# Fitting a minibinder to a Bacillota phosphohydrolase

The surface this binder covers is mostly helical, with a stretch of valines and isoleucines bordered by aromatic residues, histidines and aspartates. It belongs to a diguanylate cyclase and metal dependent phosphohydrolase from Bacillota, and the sequence shown may be a single domain of that protein.

Target: MLLVNLYNVAKCVLAHHEKYDGTGHPLGLKGKEIPVIARIINVADSYDVMTHDRVYKKAIKKDDAIRELKRCSGSQFDPDIVEHFIKHIK

Starting binder: SSSRLAELIQEALREAVENEDESSAEARRRLEELLANAPADEDPETVRFLRKIIKYPDLFIKILRKLQ

Modelled complex:
Amino acid sequence: MLLVNLYNVAKCVLAHHEKYDGTGHPLGLKGKEIPVIARIINVADSYDVMTHDRVYKKAIKKDDAIRELKRCSGSQFDPDIVEHFIKHIK
Amino acid sequence: SSSRLAELIQEALREAVENEDESSAEARRRLEELLANAPADEDPETVRFLRKIIKYPDLFIKILRKLQ
Repeated sequence: MLLVNLYNVAKCVLAHHEKYDGTGHPLGLKGKEIPVIARIINVADSYDVMTHDRVYKKAIKKDDAIRELKRCSGSQFDPDIVEHFIKHIK
Repeated sequence: SSSRLAELIQEALREAVENEDESSAEARRRLEELLANAPADEDPETVRFLRKIIKYPDLFIKILRKLQ
């Protein structure tokens, strides 16, 4: 794997709405076709959105956010990234 | 025009992954400088992307190094 492809930020910005199961957009990228940085952001951003108060939405508890990440593991999220993220925040 | 900020973010992340002596705090400071110096007309999605990376610098660097 070429290092340039791993860190192609322009592709990551394009791909950050892709879902691991290929149901996202704009390209419908699936699995490891999604750049690794985009896969990490997808998990981390979802956790951040769930666990911080927003103008119209109250934060949920850490354990509930972790359960949601696990529920979406393999669909929205890369399972390996979810595992590393959960270990990171404990 | 192509996003110069996106190129600079890529260079900073490559350096952080390849330079084992660089701490996550040093990498975060470099990324924060890029954000502070971003042109006012920079692509808003690239700016939001950088802010997300800066929030979890240890996570990004550790996962990138492990998934090599």

The binder has 68 residues and meets the target through its first and third helices. All the structures and binding outcomes here come from a model, and none is measured. Each trial mutates the running best, initially the starting binder, and is compared with it.

## The flanks of the interface

Problem: Trial 1 makes E45F/L64K, near opposite ends of binder helix 3. What happens to predicted binding?

Solution: The design is less likely to bind, by the model, and both mutations are dropped. E45 only grazes target V13 and H16, whereas L64 lies against target Y7, V36, I37 and I40. The mutant cannot be placed reliably, so its contacts are unknown. A charged lysine among those nonpolar groups is a plausible cause, though E45F may contribute.

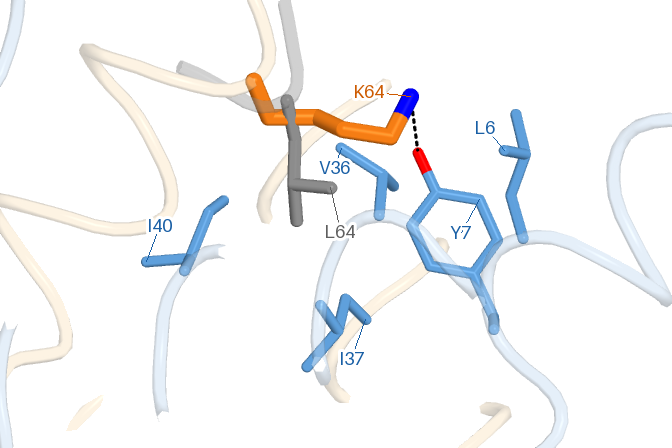
L64K near target Y7, V36, I37 and I40, with the old side chain gray, the new one orange and target residues blue. These views use one predicted model apiece and draw its polar contacts as dashes; the text follows the consensus of the predictions, so the two can differ.

Problem: Trial 2 makes R14T in helix 1. How does a short polar side chain compare with arginine?

Solution: By the model, the two are about equally likely to bind, and R14 stays. Arginine rests on target L3, while threonine just brushes target V4 and Y7. The L3 contact appears dispensable.

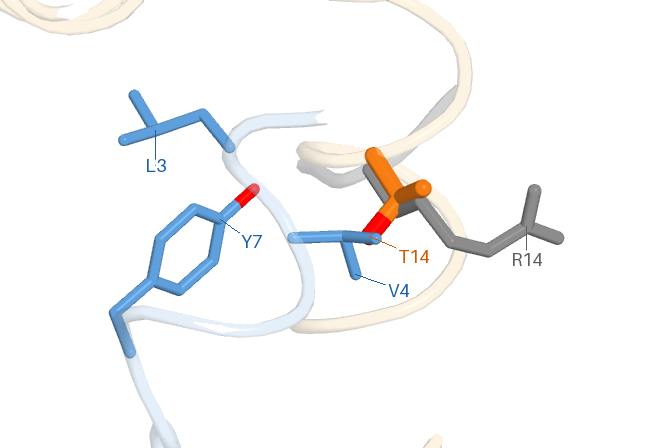
R14T beside target L3, V4 and Y7.

Problem: Trial 3 combines E18Q in helix 1 with Y56I in helix 3. How does the pair fare?

Solution: Binding becomes less likely in the model, so neither is kept. Position 18 loses a faint contact with target L3. Isoleucine at 56 still meets target A44, as tyrosine does, but binder L59 comes away from target I40. The aromatic ring may help seat this stretch of helix, although the two mutations cannot be separated.

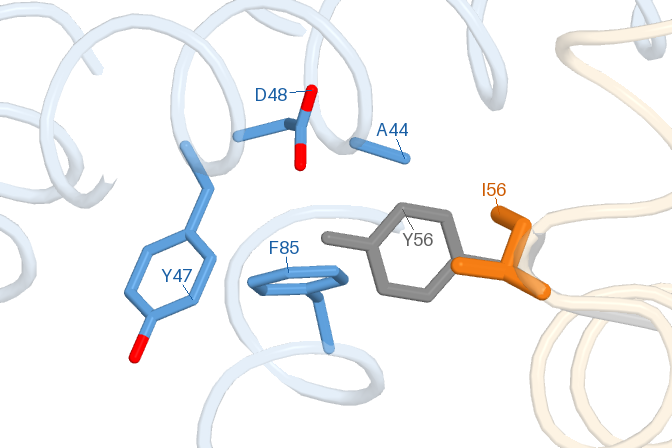
Y56I with target A44, Y47, D48 and F85.

## Around the target's isoleucine patch

Problem: Trial 4 makes F60I in helix 3. What follows from trading a ring for a smaller, branched side chain?

Solution: The design is more likely to bind, by the model, and becomes the running best. Phenylalanine presses against target I37, I40 and I41, and isoleucine touches them only lightly. Binder Y56 gains a hydrogen bond to the backbone of target A44, while binder L64 loses target I40. Perhaps the smaller residue lets the helix settle more comfortably while keeping the site nonpolar.

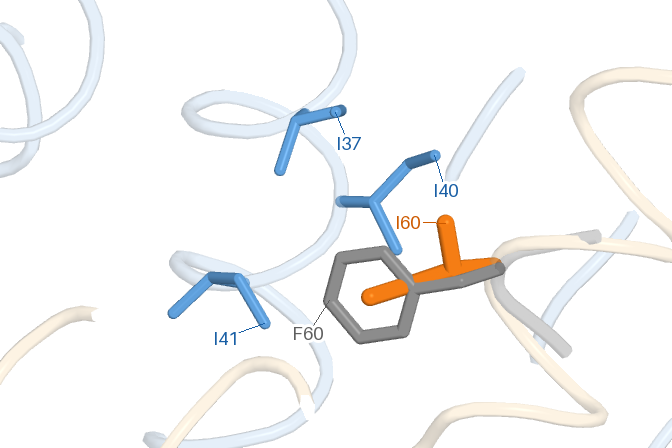
F60I facing target I37, I40 and I41.

Problem: Trial 5 makes L59T, one residue earlier. What does a hydroxyl group do here?

Solution: The modelled likelihood of binding hardly moves, and L59 remains. Leucine contacts target I40, F85 and H88. Threonine gives up I40, keeps the others and hydrogen bonds to H88. Binder Y56, I63 and L64 pick up target D45, F85 and I40, respectively, but Y56 loses its backbone hydrogen bond. The gains and losses seem to cancel.

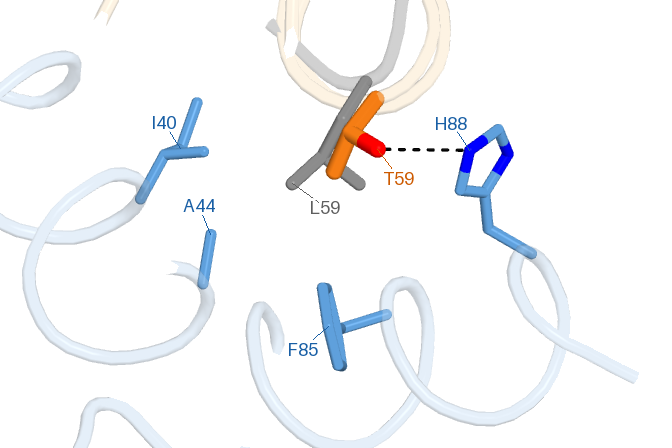
L59T among target I40, A44, F85 and H88.

Problem: Trial 6 makes L50I/I60K, both in helix 3. What is the effect?

Solution: This design is far less likely to bind, by the model, and is set aside. No dependable binding arrangement emerges. L50I is a conservative swap at a residue that skims target V9. I60K is the likelier culprit, since burying lysine against target I37, I40 and I41 would strip water from its charge without supplying a partner.

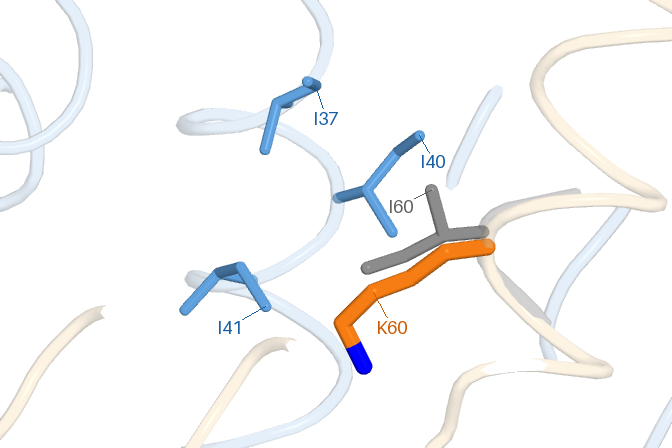
I60K facing target I37, I40 and I41.

Problem: Trial 7 pairs R14I in helix 1 with L67T at the end of helix 3. How does it compare?

Solution: The model finds it about as likely to bind, so the running best stands. Isoleucine leans on target Y7, just as arginine does in this design. Threonine lets go of the light contact that L67 makes with target V36. Neither arginine's charge nor that light contact seems essential.

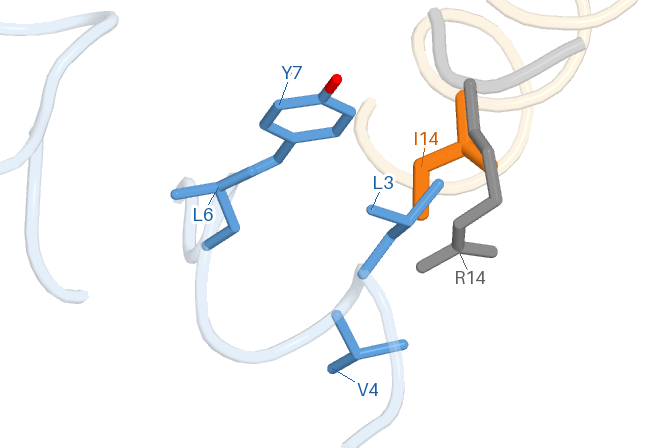
R14I near target L3, V4, L6 and Y7.

## Helix 3 and the target's polar border

Problem: Trial 8 makes F49E/I53V/K55E along one stretch of helix 3. Where does that leave the design?

Solution: It is less likely to bind, by the model, and all three are discarded. F49 covers target C12, V13, H16 and I41, whereas glutamate keeps V13 and hydrogen bonds to H16. Position 53 shifts from target I37 to I41. K55E replaces a salt bridge to target D48 with neighbouring negative charges. Binder Y56 also loses its backbone hydrogen bond, and binder K66 leaves target H84. Lost nonpolar cover and repulsion could both contribute.

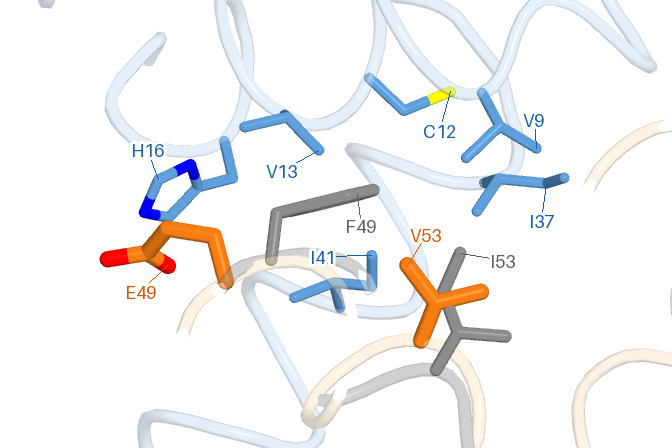
F49E/I53V with target V9, C12, V13, H16, I37 and I41.

Problem: Trial 9 makes R48E in helix 3. What does reversing this charge do?

Solution: Predicted binding is essentially unchanged, and R48 stays. Neither side chain makes lasting contact with the target, which probably explains the indifference.

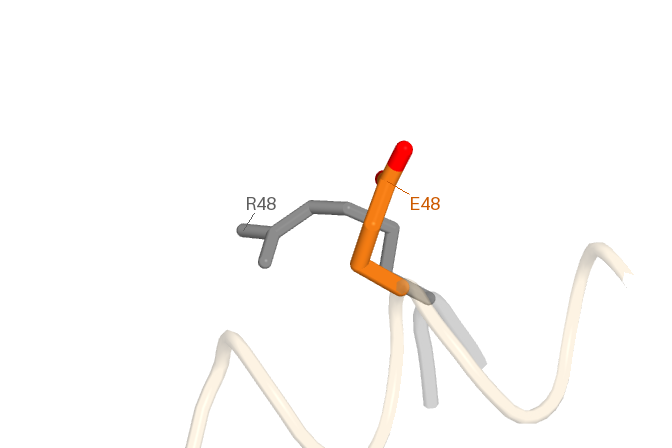
R48E, with no target residue near enough to be drawn.

Problem: Trial 10 makes K52N/L67F in helix 3. How does the model respond?

Solution: It rates binding about as likely as before, and neither mutation is adopted. Asparagine keeps lysine's contacts with target I41 and D45, turning the salt bridge to D45 into a hydrogen bond. Phenylalanine sits more firmly on target V36 than leucine does. Nearby contacts reshuffle, with binder F49 trading target H16 for V9 and I37, to no net benefit.

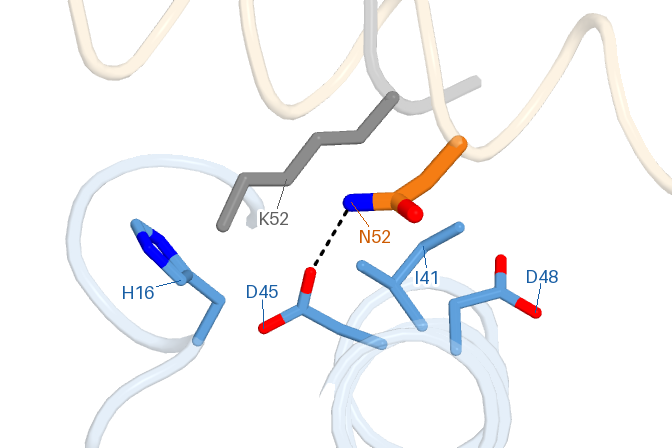
K52N near target H16, I41, D45 and D48.

Problem: Trial 11 combines A6S in helix 1 with I60R/I63E in helix 3. What is the result?

Solution: By the model, binding is far less likely, and the running best is retained. The mutant has no trustworthy position on the target. A6 only skims target V9, but I60 faces the isoleucine patch and I63 contacts target I40, I81 and H84. Charges on this largely nonpolar face are the probable problem. That fits trial 6, though neither trial changes position 60 alone.

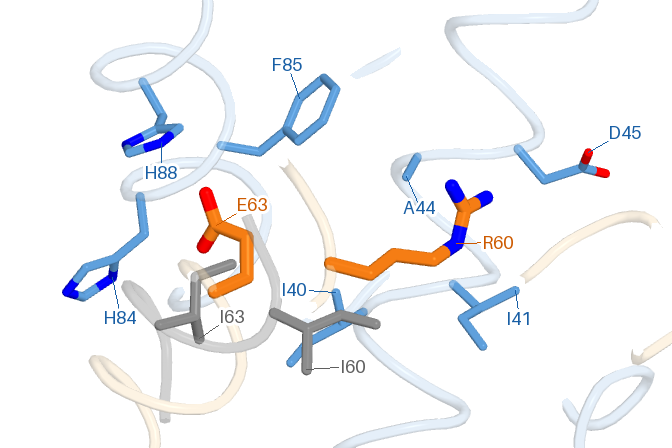
I60R/I63E with target I40, I41, A44, H84, F85 and H88.

## Around target V9 and I41

Problem: Trial 12 makes Q10F in helix 1 and L67H in helix 3. What do the two rings bring?

Solution: The design is about equally likely to bind, by the model, and is not carried forward. Q10 contacts target Y7 and V9 and hydrogen bonds to their backbone. Phenylalanine cannot make those side-chain bonds, and lies against target L6, V9, C12 and I37. Histidine at 67 grazes target L3, K32 and D80 in place of V36. Added nonpolar contact may offset the lost hydrogen bonds.

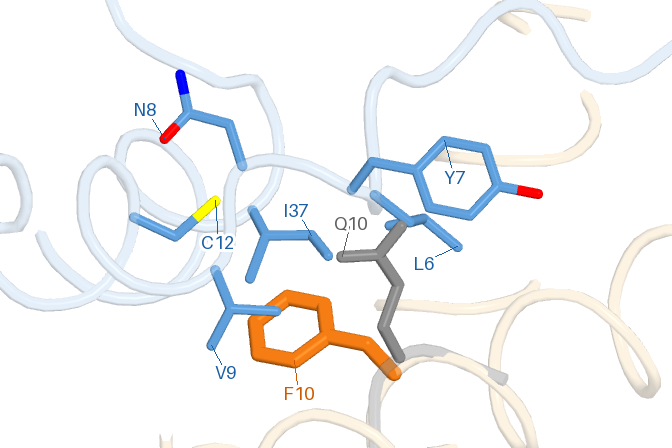
Q10F among target L6, Y7, N8, V9, C12 and I37.

Problem: Trial 13 makes I53F in helix 3. How does the larger side chain fare?

Solution: The model makes this design less likely to bind, so I53 stays. Phenylalanine keeps target I37 and adds I41, and binder E18 and F49 gain contacts too. However, binder Q10 and Y56 lose hydrogen bonds to the backbone of target V9 and A44, and binder L59 leaves target I40. The ring may nudge the binder out of position, so extra local contact need not improve the whole fit.

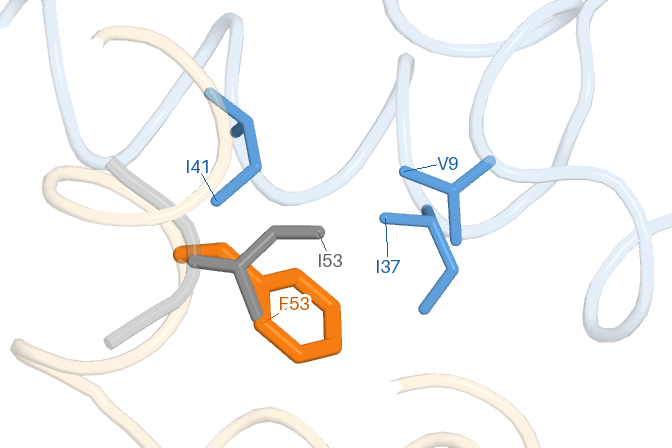
I53F beside target V9, I37 and I41.

Problem: Trial 14 makes K52E in helix 3. What does this charge reversal do?

Solution: The predicted chance of binding stays about level, and K52 remains. Glutamate still contacts target I41 and D45, but the salt bridge is gone and its negative charge lies near target D45 and D48. The contacts do not explain why this is tolerated. Together with trial 10, it suggests that this salt bridge contributes little.

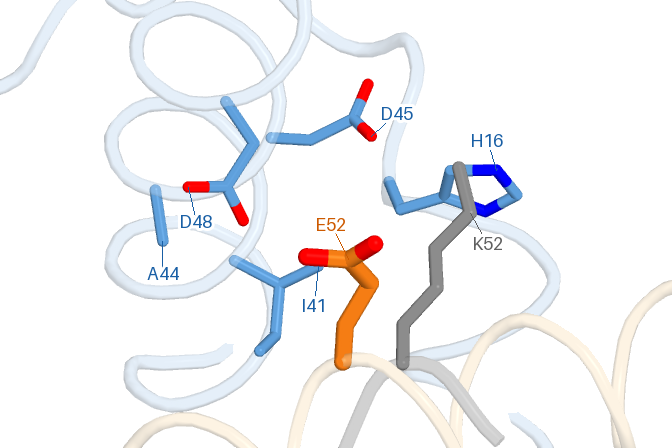
K52E near target H16, I41, A44, D45 and D48.

Problem: Trial 15 makes F49Y in helix 3. Does an added hydroxyl matter?

Solution: Binding is neither more nor less likely to any clear degree, by the model, and F49 is retained. Tyrosine covers the same target residues, C12, V13, H16 and I41. The shared ring appears to do the work.

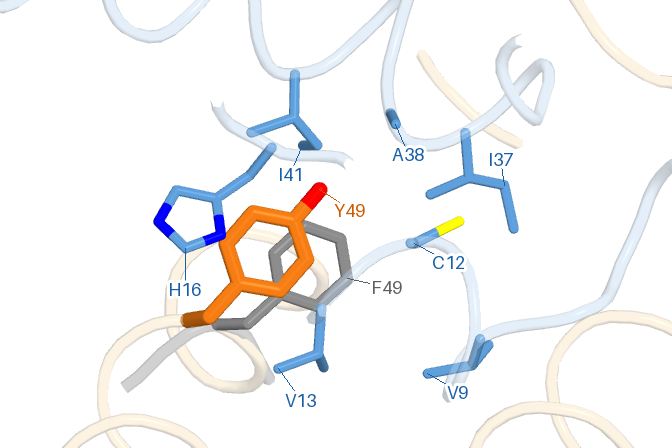
F49Y with target V9, C12, V13, H16, I37 and I41.

## Helix 3 between target H88 and V13

Problem: Trial 16 makes L59T/K66A in the later half of helix 3. How does the combination do?

Solution: It is more likely to bind, by the model, and becomes the running best. T59 again leaves target I40, keeps F85 and hydrogen bonds to H88. Alanine at 66 contacts target H84, as lysine does. Binder Y56 switches its hydrogen bond from target A44 to D45, binder I63 gains target F85, and binder K52 loosens against D45. Since L59T alone changes little in trial 5, the gain seems to need K66A, either by itself or together with threonine.

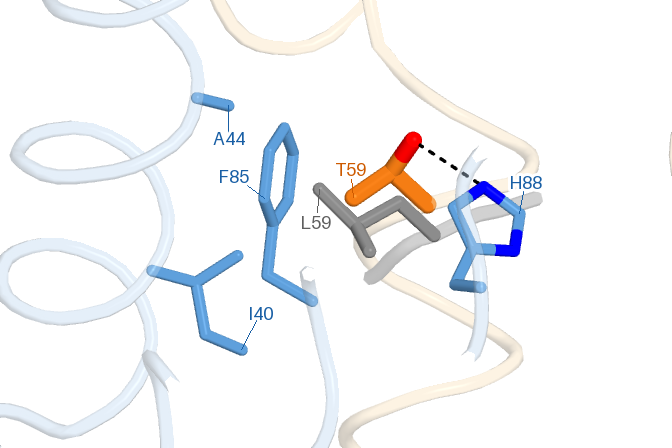
L59T among target I40, A44, F85 and H88.

Problem: Trial 17 makes F49S/Y56E in helix 3. What comes of replacing both aromatic residues?

Solution: The model judges binding less likely, and both mutations are dropped. Serine keeps only target V13 from the patch that F49 covers. Glutamate loses tyrosine's contacts with target A44, D45 and D48, including the hydrogen bond, and puts a negative charge beside D48. Helix 1 gains some contacts and loses others. The result fits a role for both rings, as do trials 3 and 8, without isolating either.

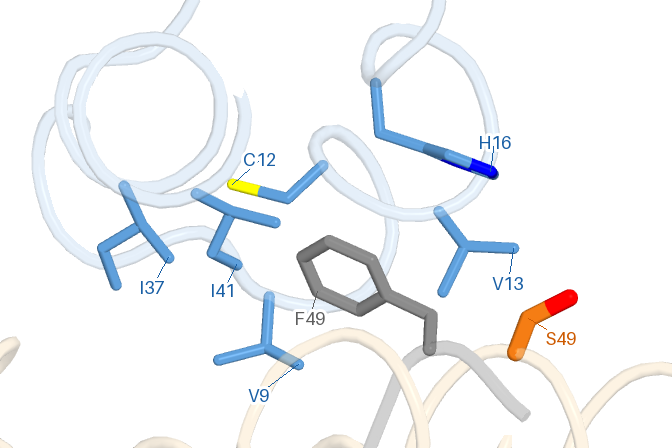
F49S with target V9, C12, V13, H16, I37 and I41.

Problem: Trial 18 makes T46M/K52E/P57A, all in helix 3. What is their joint effect?

Solution: By the model, the design is more likely to bind, and all three are kept. Methionine rests on target V13, which threonine only brushes. E52 gives up target I41 and the salt bridge, leaving its charge near target D45. Position 57 has no lasting target contact either way, but replacing proline may steady the helix. In helix 1, A6, I9 and Q10 gain target A10, V9 and N8, while binder Q10, I53 and A66 lose target L6, I37 and H84. K52E alone is neutral in an earlier design, so the other mutations are likelier contributors, though neither is isolated.

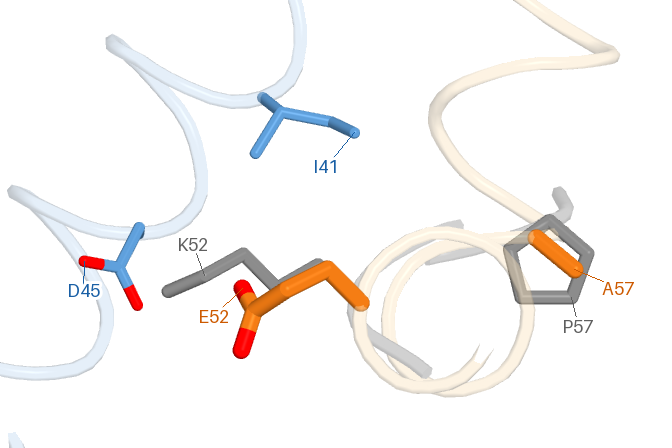
K52E/P57A with target I41 and D45.

## What this target wants from a binder

The overall best design comes from trial 18 and carries T46M/K52E/P57A/L59T/F60I/K66A. By the model, it is far more likely to bind than the starting binder, and its interface is predicted with confidence.

Final binder: SSSRLAELIQEALREAVENEDESSAEARRRLEELLANAPADEDPEMVRFLREIIKYADTIIKILRALQ

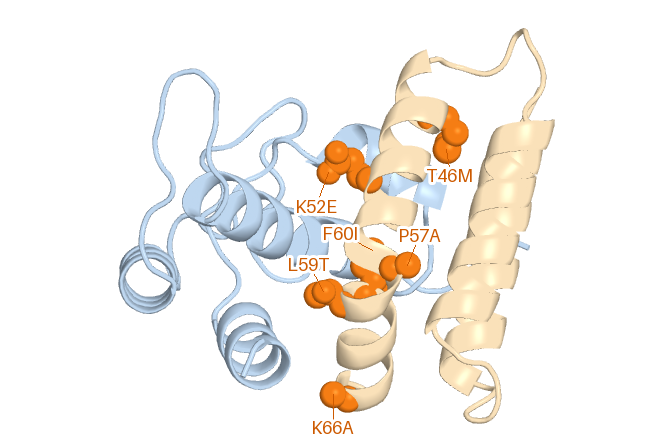
The whole final complex, with the target pale blue, the binder pale orange and side chains that differ from the start as orange spheres.

The predictions favor a nonpolar face on binder helix 3, with carefully sized side chains. Isoleucine does better than phenylalanine at both 53 and 60, beside the target's isoleucines. Binder I63 and L64 extend that face over target I40 and its neighbours. An aromatic residue, phenylalanine or tyrosine, suits position 49 over target C12, V13 and I41.

At the polar border, the favored design has Y56 hydrogen bonding to target D45, K55 paired with target D48, and T59 hydrogen bonding to target H88. It also has M46 on target V13 and alanines at 57 and 66, though these earn their places only in combinations. Helix 1 holds the region around target V9 through A6, I9 and Q10. Binder positions 14, 48, 52 and 67 tolerate varied chemistry.

The predictions argue against extra bulk at 53 or 60 and against removing the rings at 49 and 56. They also caution against acids at 55 or 56, next to target D48, and charges at 63 or 64, although that evidence comes from combined mutations. The largest predicted losses both involve a charge at binder position 60, facing target I37, I40 and I41.